# Notes on a minibinder for Protein hcp1

Target, Protein hcp1 from Streptomyces smaragdinus: MAAEHEQPGVSGTYFLQIDGIPGTSTNIRHQREIEIESYSLGVMTAEAVPGGGGGGGAGKPEFIDFSFTKAPDSTSPLIFKSAVTGTHHKKAVLTADKGGDQPQTYLKITMEDVIVSGFSTSGQSEDSSSEEVSLDYGKITMSSLAPDGTFVTTCWNRKTAKAC
Starting minibinder: DKKLNLLAAFIRVLRDVEIGGEFTEEKLLEELEALFGDELSEKQAKEIAKIGIEYAKEKGLIKNFNFNNFDEKEFKSFIEKLYKKVILQ

Folding the sequences together gives this model.
């Protein structure tokens, strides 16, 4: 979506900041960020097959890399280079906005100590090409908008296995 | 483009303020480093941060910022002046 106008009634818009990889967004709220089409993030707890005696059988959390899709643009070769060289980025930040006329951020995901862990691109003659990118991260902070207008924040450091 | 980097640095701090953070010189310095890397000297970054915090105080942007009543034209004018004063040789 171009930054020329706001679309009334449209659901959320996603933007991703990756330090060292300037995006093409001209949206005043998201200058030089990457417009993304979708994202995915997850965590799962592995469980020992035999049910636990003594309460110590639960596995560690297993984080899924943050993944997103985007249309090809001038960031594509920069992301490709980052993936092949194993560049460490200090921070990557996802922002999800909603509301057409008066946009409001409802989710912010901040990732620190970031590596591009995967990059793939595919094209179709009738549609725009689509790219899928994966980020590995050492620390993650999630901030979500609550009904009272404040943000609820949780942080996890994978290197220390502790809340922040 | 260095002017766009300067704009983006300020906007990133303001977005943090919008969700409950505070506009500080330290946060602005962090975003300047992230966007400029070695393209901005330490002296330039510190000067931008000092001017930036003074601007934020004057405009009431230290806390409780909201983009929906943001004077975008005035802000872009400030960024242009700051760029010319500190970055453009």
């Amino acid at each position: 979506m171009a930054a020329e106008h706001e679309q009334p009634g449209v659901s959320g818009t996603y933007f991703l900041q990756i330090d060292g990889i300037p995006g093409t967004s001209t949206n005043i709220r998201h200058q030089r960020e990457i417009e993304i089409e979708s994202y995915s993030l997850g965590v799962m707890t592995a469980e020992a097959v035999p049910g636990g005696g003594g309460g110590g059988g639960a596995g560690k959390p297993e984080f899924i890399d943050f993944s997103f899709t985007k249309a090809p643009d001038s960031t594509s070769p920069l992301i490709f280079k980052s993936a092949v060289t194993g560049t460490h980025h200090k921070k990557a930040v996802l922002t999800a906005d909603k509301g057409g006329d008066q946009p409001q951020t409802y989710l912010k995901i901040t990732m620190e100590d970031v590596i591009v862990s995967g990059f793939s691109t595919s094209g179709q003659s009738e549609d725009s090409s689509s790219e899928e990118v994966s980020l590995d991260y050492g620390k993650i902070t999630m901030s979500s908008l609550a009904p009272d207008g404040t943000f609820v924040t949780t942080c996890w450091n994978r290197k220390t296995a502790k809340a922040c | 483009d260095k002017k766009l980097n300067l704009l983006a640095a300020f906007i990133r701090v303001l977005r943090d303020v919008e969700i409950g953070g505070e506009f500080t010189e330290e946060k602005l310095l962090e975003e300047l480093e992230a966007l400029f890397g070695d393209e901005l000297s330490e002296k330039q970054a510190k000067e931008i941060a000092k001017i930036g915090i003074e601007y934020a105080k004057e405009k009431g942007l230290i806390k409780n910022f909201n983009f929906n009543n943001f004077d975008e034209k005035e802000f872009k004018s400030f960024i242009e002046k700051l760029y010319k004063k500190v970055i453009l040789q």

Nobody has made or assayed any binder described here; the structures and the effects on binding are all computed predictions.

1. The first mutant carries I19E, a substitution in helix 1 of the starting design, which serves as the working design. Its affinity for the target is estimated to be close to that of the working design. Before the change, the binder's I19 lies against the target's K108 and F151, a greasy side chain beside one charged and one aromatic residue. E19 instead forms a salt bridge with K108. The binder's D16, however, gives up its own salt bridge with that same lysine, while A34 gains a backbone-to-backbone hydrogen bond with the target's G20. One acid seems largely to replace another as the partner of K108, which may be why the predicted effect is so small. The working design keeps I19.

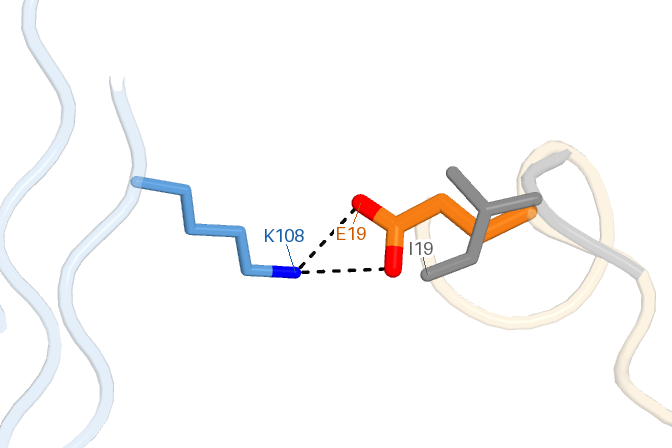
Close-up of I19E, with the old side chain in gray, the new one in orange and the target's K108 in blue. Each close-up shows one of several predicted models, with close polar atoms joined by dashes; the text goes by what most predictions agree on, which may be fewer bonds.

2. Next comes F67D, in a loop of the binder. If I had to sum up its predicted effect on binding in a word, it'd be neutral. F67 rests on the target's R29. D67 has only slight contact with R29 and Q102, and no salt bridge appears despite the opposite charges of D67 and R29. Elsewhere, the binder's L7 loses its contact with the target's I28 and N68 loses Q102, while R12 gains a salt bridge with E33. The new charge pair may offset the lost packing. F67 stays.

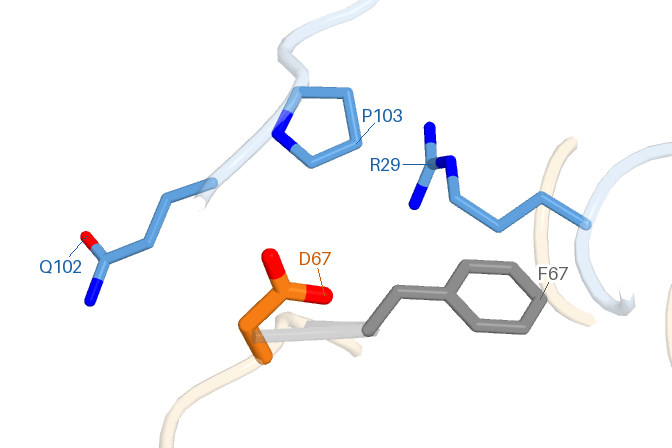
Close-up of F67D, with the target's R29, Q102 and P103.

3. The third mutant has E18N, in helix 1. Were the binder to take on this substitution, the predicted result would be a loss of binding. In the working design, E18 makes a salt bridge with the target's R29. N18 is polar but uncharged, and it holds no lasting contact with the target. The likely reason is simple: asparagine cannot supply the negative charge that pairs with R29. E18 stays.

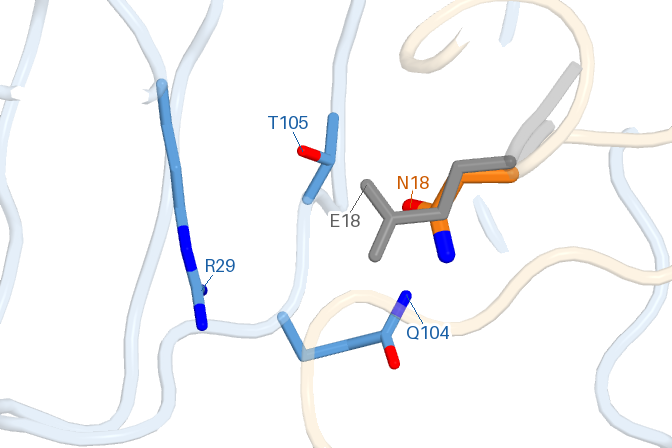
Close-up of E18N, with the target's R29, Q104 and T105.

4. L4K + I19E puts two substitutions in helix 1, the second of them already seen alone. Introduce the pair and what you get is a predicted improvement in binding. K4 still lies against the target's R32, as L4 did, although both residues are now positively charged. E19 again trades packing on K108 and F151 for a salt bridge with K108, and D16 again loses its own. A34 pairs with G20 through the backbone, and the binder's F70 reaches I28 as L7 leaves it. Since I19E alone is predicted neutral, the gain probably depends on L4K, by itself or in combination, but the contacts at position 4 don't explain why. Both substitutions enter the working design.

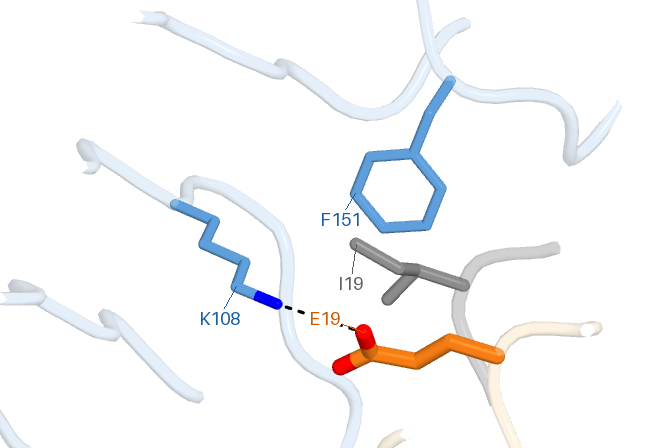
Close-up of I19E, with the target's K108 and F151.

5. L7P + F67M changes one residue in helix 1 and one in the loop. After these substitutions, the affinity for the target is predicted to be much lower. L7 packs against the target's Q31; P7 still touches Q31 and adds I28. F67 lies on I28 and R29; M67 keeps R29, also bonding to it through its own backbone, but loses I28. The whole binder shifts on the target. I11 drops both I28 and R29, and E18 exchanges its salt bridge with R29 for one with K108, while N68 finds new contacts at Q104 and T105. Proline generally fits poorly inside a helix, so L7P may be behind the shift, though the pair doesn't separate the two effects. The working design is unchanged.

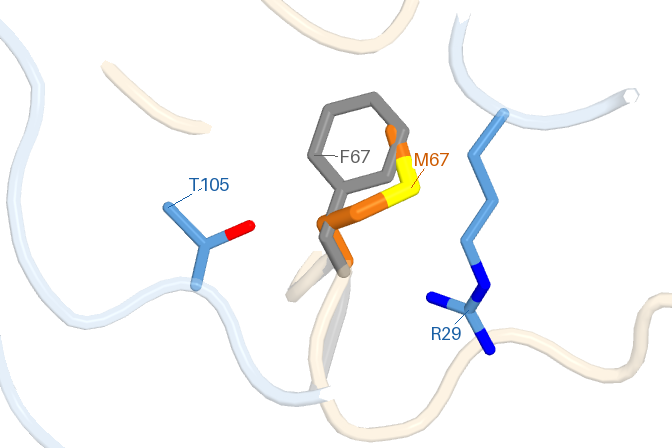
Close-up of F67M, with the target's R29 and T105.

6. N5A + E18D alters two polar positions in helix 1. The mutant's affinity for the target is estimated to be far lower than that of the working design. N5 hydrogen-bonds to the target's R32, and A5 hardly meets it. E18 holds R29 in a salt bridge; D18, with the same charge on a shorter side chain, has no steady partner. R12 also loses its bond to the backbone of R32, A8 its packing on R32, and A34 its backbone bond with G20, while E19 gains packing on F151. Alanine cannot replace the side-chain hydrogen bond, and aspartate may simply be too short. How much each contributes is unknown. N5 and E18 remain.

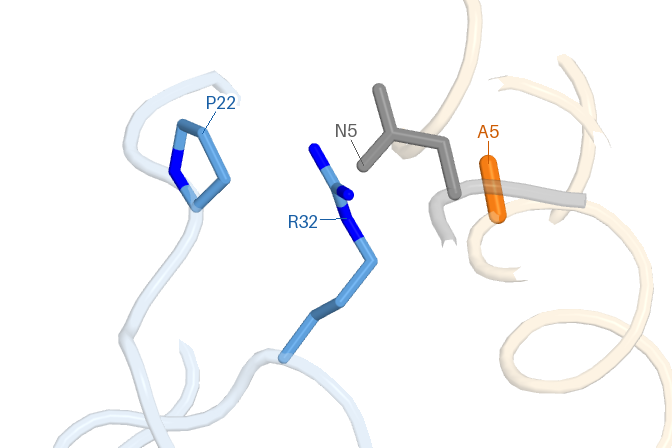
Close-up of N5A, with the target's P22 and R32.

7. N5E + I11V again touches helix 1. In a word, the predicted effect on binding is worse, and by a wide margin. On paper E5 looks attractive, because it replaces N5's hydrogen bond to the target's R32 with a salt bridge. V11 rests on I28 and R29, just as I11 does, though it is smaller. Around them, R12 swaps its bond to the backbone of R32 for a salt bridge with D19, A34 loses its bond with G20, and K4 sits close to the like-charged R32. The new charge pair evidently doesn't compensate in the prediction, but the contacts don't settle which substitution does the harm. Neither is kept.

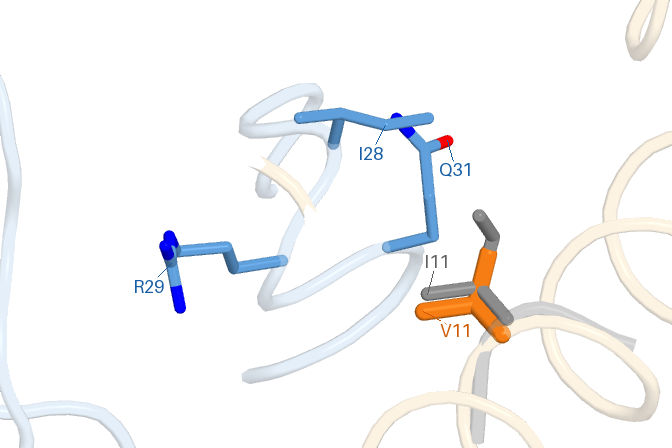
Close-up of I11V, with the target's I28, R29 and Q31.

8. N5L + L7T exchanges a polar residue for a greasy one and, two places along helix 1, a greasy one for a polar one. Were the binder to take on both, the expected result would be a loss of binding. L5 packs on the target's P22 and R32, where N5 had hydrogen-bonded to R32. T7 still lies on Q31, as L7 does. Leucine's side chain cannot form the lost hydrogen bond, and threonine offers less greasy surface than leucine; either could contribute. The working design keeps N5 and L7.

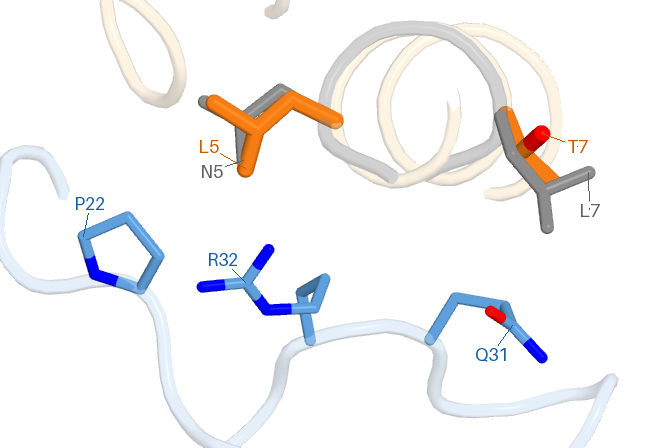
Close-up of N5L and L7T, with the target's P22, Q31 and R32.

9. R15F replaces a charged residue of helix 1 with an aromatic one. Introduce it and what you get is a large predicted decline in binding. R15 is busy in the working design: it hydrogen-bonds to the backbone of the target's R29 and to H30, and makes a salt bridge with E33. F15 only packs on R29. In the loop, N68 loses R29 and Q102, and F70 no longer touches I28. Phenylalanine has neither the charge nor the hydrogen-bonding groups of arginine, which fits the size of the drop. R15 stays.

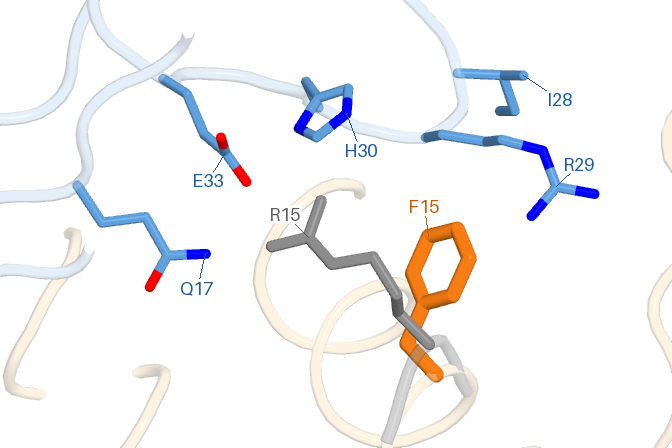
Close-up of R15F, with the target's Q17, I28, R29, H30 and E33.

10. A34G trims a small residue in helix 2 down to the smallest. After this substitution, the affinity for the target is predicted to be higher. A34 packs on the target's D19 and shares a backbone-to-backbone hydrogen bond with G20. G34 gives up the packing but keeps the bond. Meanwhile, R12 gains a hydrogen bond to the backbone of Q31 and a salt bridge with E33, and the binder's E30 gains a salt bridge with K91. Perhaps the smaller residue lets its surroundings settle more favorably, since what is gained is mostly charge pairing away from position 34. G34 joins the working design.

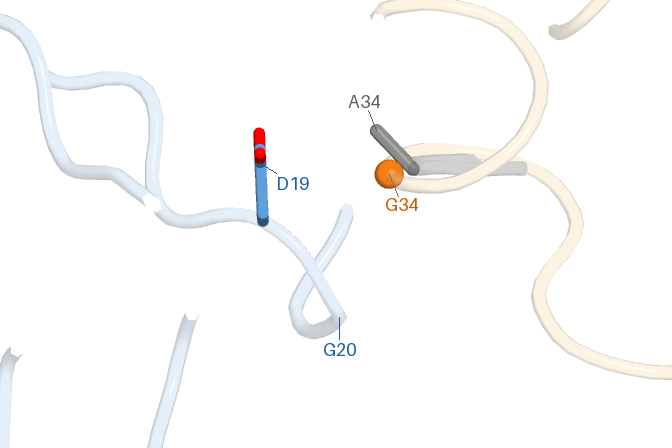
Close-up of A34G, with the target's D19 and G20.

11. K4R + N5P changes two neighbors near the start of helix 1. The mutant's affinity for the target is estimated to be lower than that of the working design. R4 keeps the positive charge of K4 and the same contact with the target's R32. P5 scarcely meets R32, so the hydrogen bond from N5 is gone. Proline's side chain cannot make that bond, which points toward N5P, but K4R is not tested alone and could matter too. K4 and N5 stay.

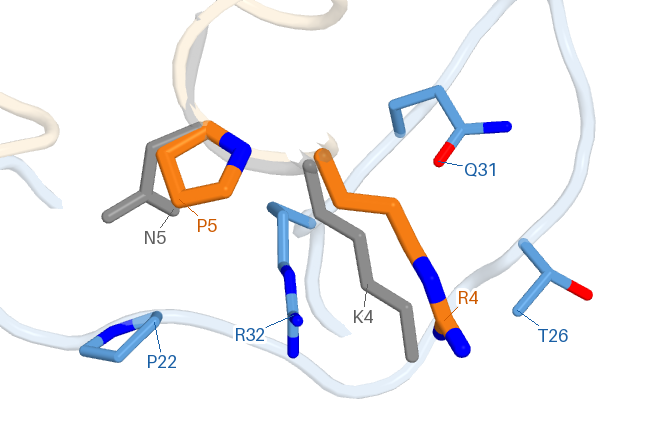
Close-up of K4R and N5P, with the target's P22, T26, Q31 and R32.

12. A8Q + R15Y enlarges a small residue in helix 1 and replaces the arginine at 15 with another aromatic. In a word, the predicted effect is worse, again by a large margin. In the working design, A8 nestles against the target's Q31 and R32, and R15 bonds to H30 and the backbone of R29 and pairs with E33. The mutant's placement on the target is too uncertain for its new contacts to be read. Tyrosine lacks arginine's positive charge, so it cannot restore the salt bridge with E33, and the result agrees with the loss predicted for R15F. What A8Q adds remains open. Both positions revert.

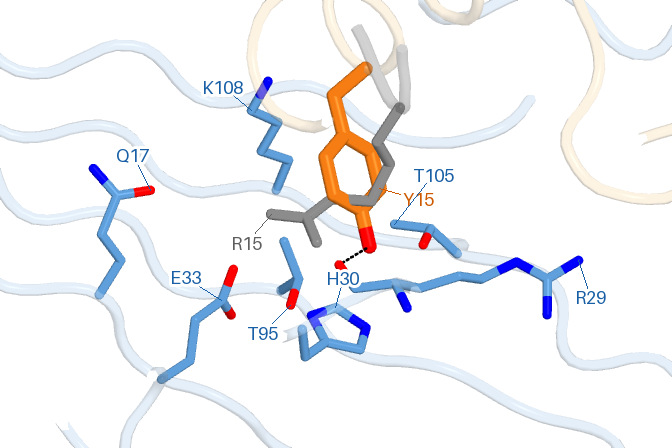
Close-up of R15Y, with the target's Q17, R29, H30, E33, T95, T105 and K108.

13. D1A + I11M pairs a change at the binder's first residue with one in helix 1. Were the binder to take on both, the predicted result would be an improvement in binding. D1 makes only slight contact with the target's R32, and so does A1. M11 packs on I28 and R29, the same two residues as I11. New contacts arise nearby: R15 also packs on R29, F67 reaches P103, and N68 hydrogen-bonds to the backbone of P103. Methionine's long, flexible side chain may suit this surface, but the two substitutions are not separated. Both are carried forward.

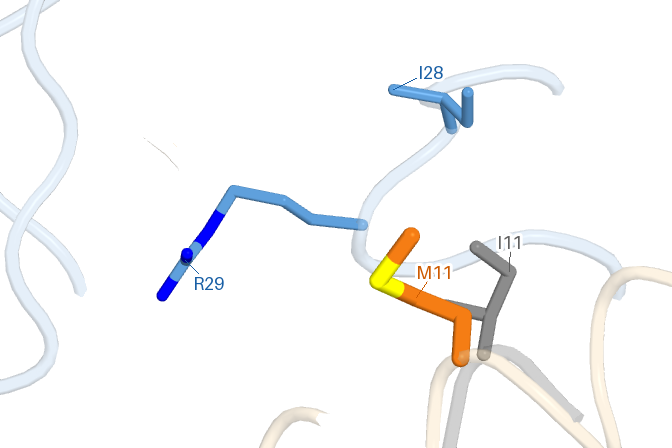
Close-up of I11M, with the target's I28 and R29.

14. E31Q + N68S alters helix 2 and the loop. Introduce the pair and what you get is a steep predicted decline in binding. E31 hydrogen-bonds to the target's Q17 and makes a salt bridge with K91, despite sitting close to the like-charged D19. Q31 keeps the bond to Q17 but, being uncharged, loses the salt bridge. N68 packs on Q102 and bonds to the backbone of P103; the shorter S68 has only a faint contact with Q102. M11 also loses R29, D16 loses K108 and F67 loses I28. Losing the charge at 31 and the reach at 68 could both hurt. The working design keeps E31 and N68.

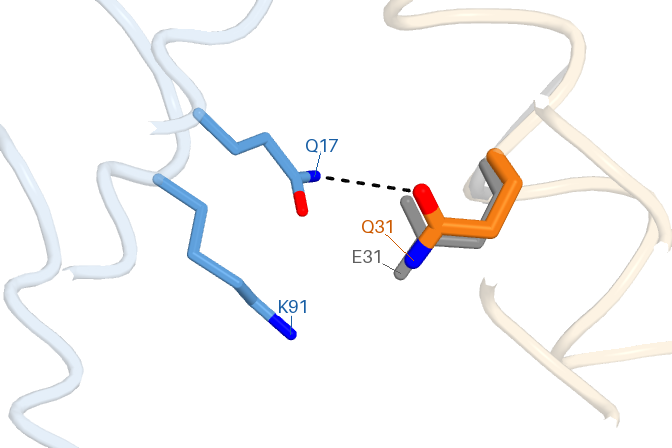
Close-up of E31Q, with the target's Q17 and K91.

15. A8V + E72R changes helix 1 and helix 4. After these substitutions, the affinity for the target is predicted to be much lower. A8 packs on the target's Q31 and R32, whereas the bulkier V8 just grazes Q31. E72 lies against I28, and R72 finds no steady contact. L7 loses Q31, and M11 loses both I28 and R29. The extra bulk at position 8 may push this face of the helix away, though E72R could share the blame. Neither substitution is kept.

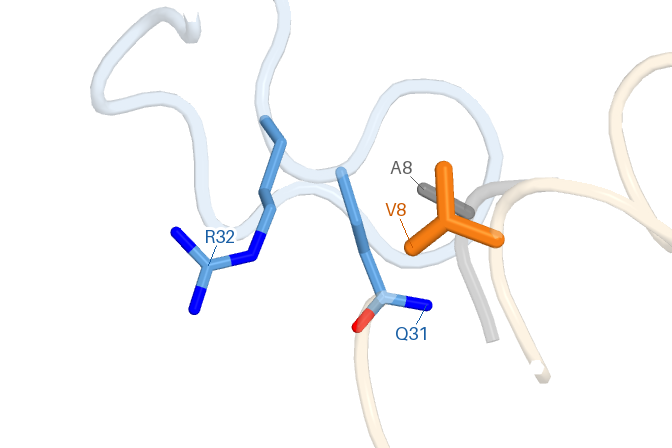
Close-up of A8V, with the target's Q31 and R32.

The best design overall is therefore the one reached with D1A + I11M, which also carries L4K, I19E and A34G. Its predicted affinity is far higher than that of the starting design, and its modelled interface is confident.

Best design: AKKKNLLAAFMRVLRDVEEGGEFTEEKLLEELEGLFGDELSEKQAKEIAKIGIEYAKEKGLIKNFNFNNFDEKEFKSFIEKLYKKVILQ

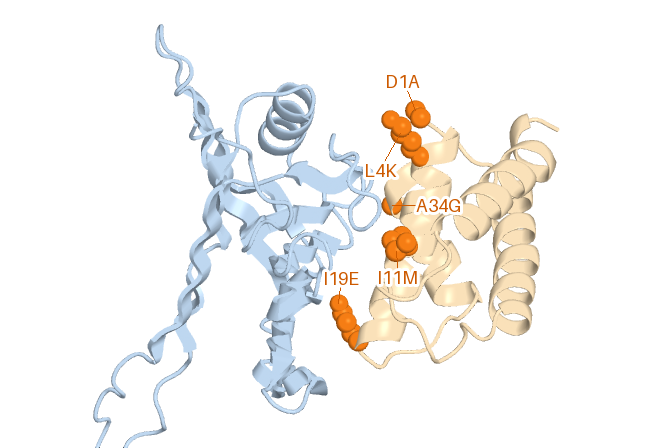
The whole final complex, with the target in pale blue, the binder in pale orange and the side chains that differ from the start as orange spheres.

**What this target wants from a binder**

The predictions favor a helix 1 that meets the target's charged and polar surface with matching groups. R15 is the clearest case: it reaches R29, H30 and E33, and both aromatic replacements come with large predicted losses, one of them on its own. E18 should stay a glutamate to pair with R29, since asparagine alone is predicted to weaken binding and the shorter aspartate fares badly alongside N5A. At position 5, asparagine is the safest choice: alanine, glutamate, leucine and proline all appear in losing pairs, though none is tested alone.

Lysines on the target call for acids on the binder. D16 and E19 face K108, while E30 and E31 face K91. Still, a new charge pair is no guarantee, as I19E alone and N5E + I11V show.

Between these polar contacts, the favored residues are leucine at 7, a small alanine at 8 and methionine at 11, each with the doubt that comes from paired substitutions. Glycine at 34 is favored on its own evidence. Lysine at 4 belongs to an improved pair, without a clear reason from its contacts. In the loop, N68 is worth keeping for Q102 and P103, and F67 for its packing, although F67D alone is predicted neutral in the starting design. E72 is best left alone until E72R is tested separately.

What to avoid, then, is proline in helix 1, extra bulk at position 8, and any trade of R15 or E18 for a residue without its charge.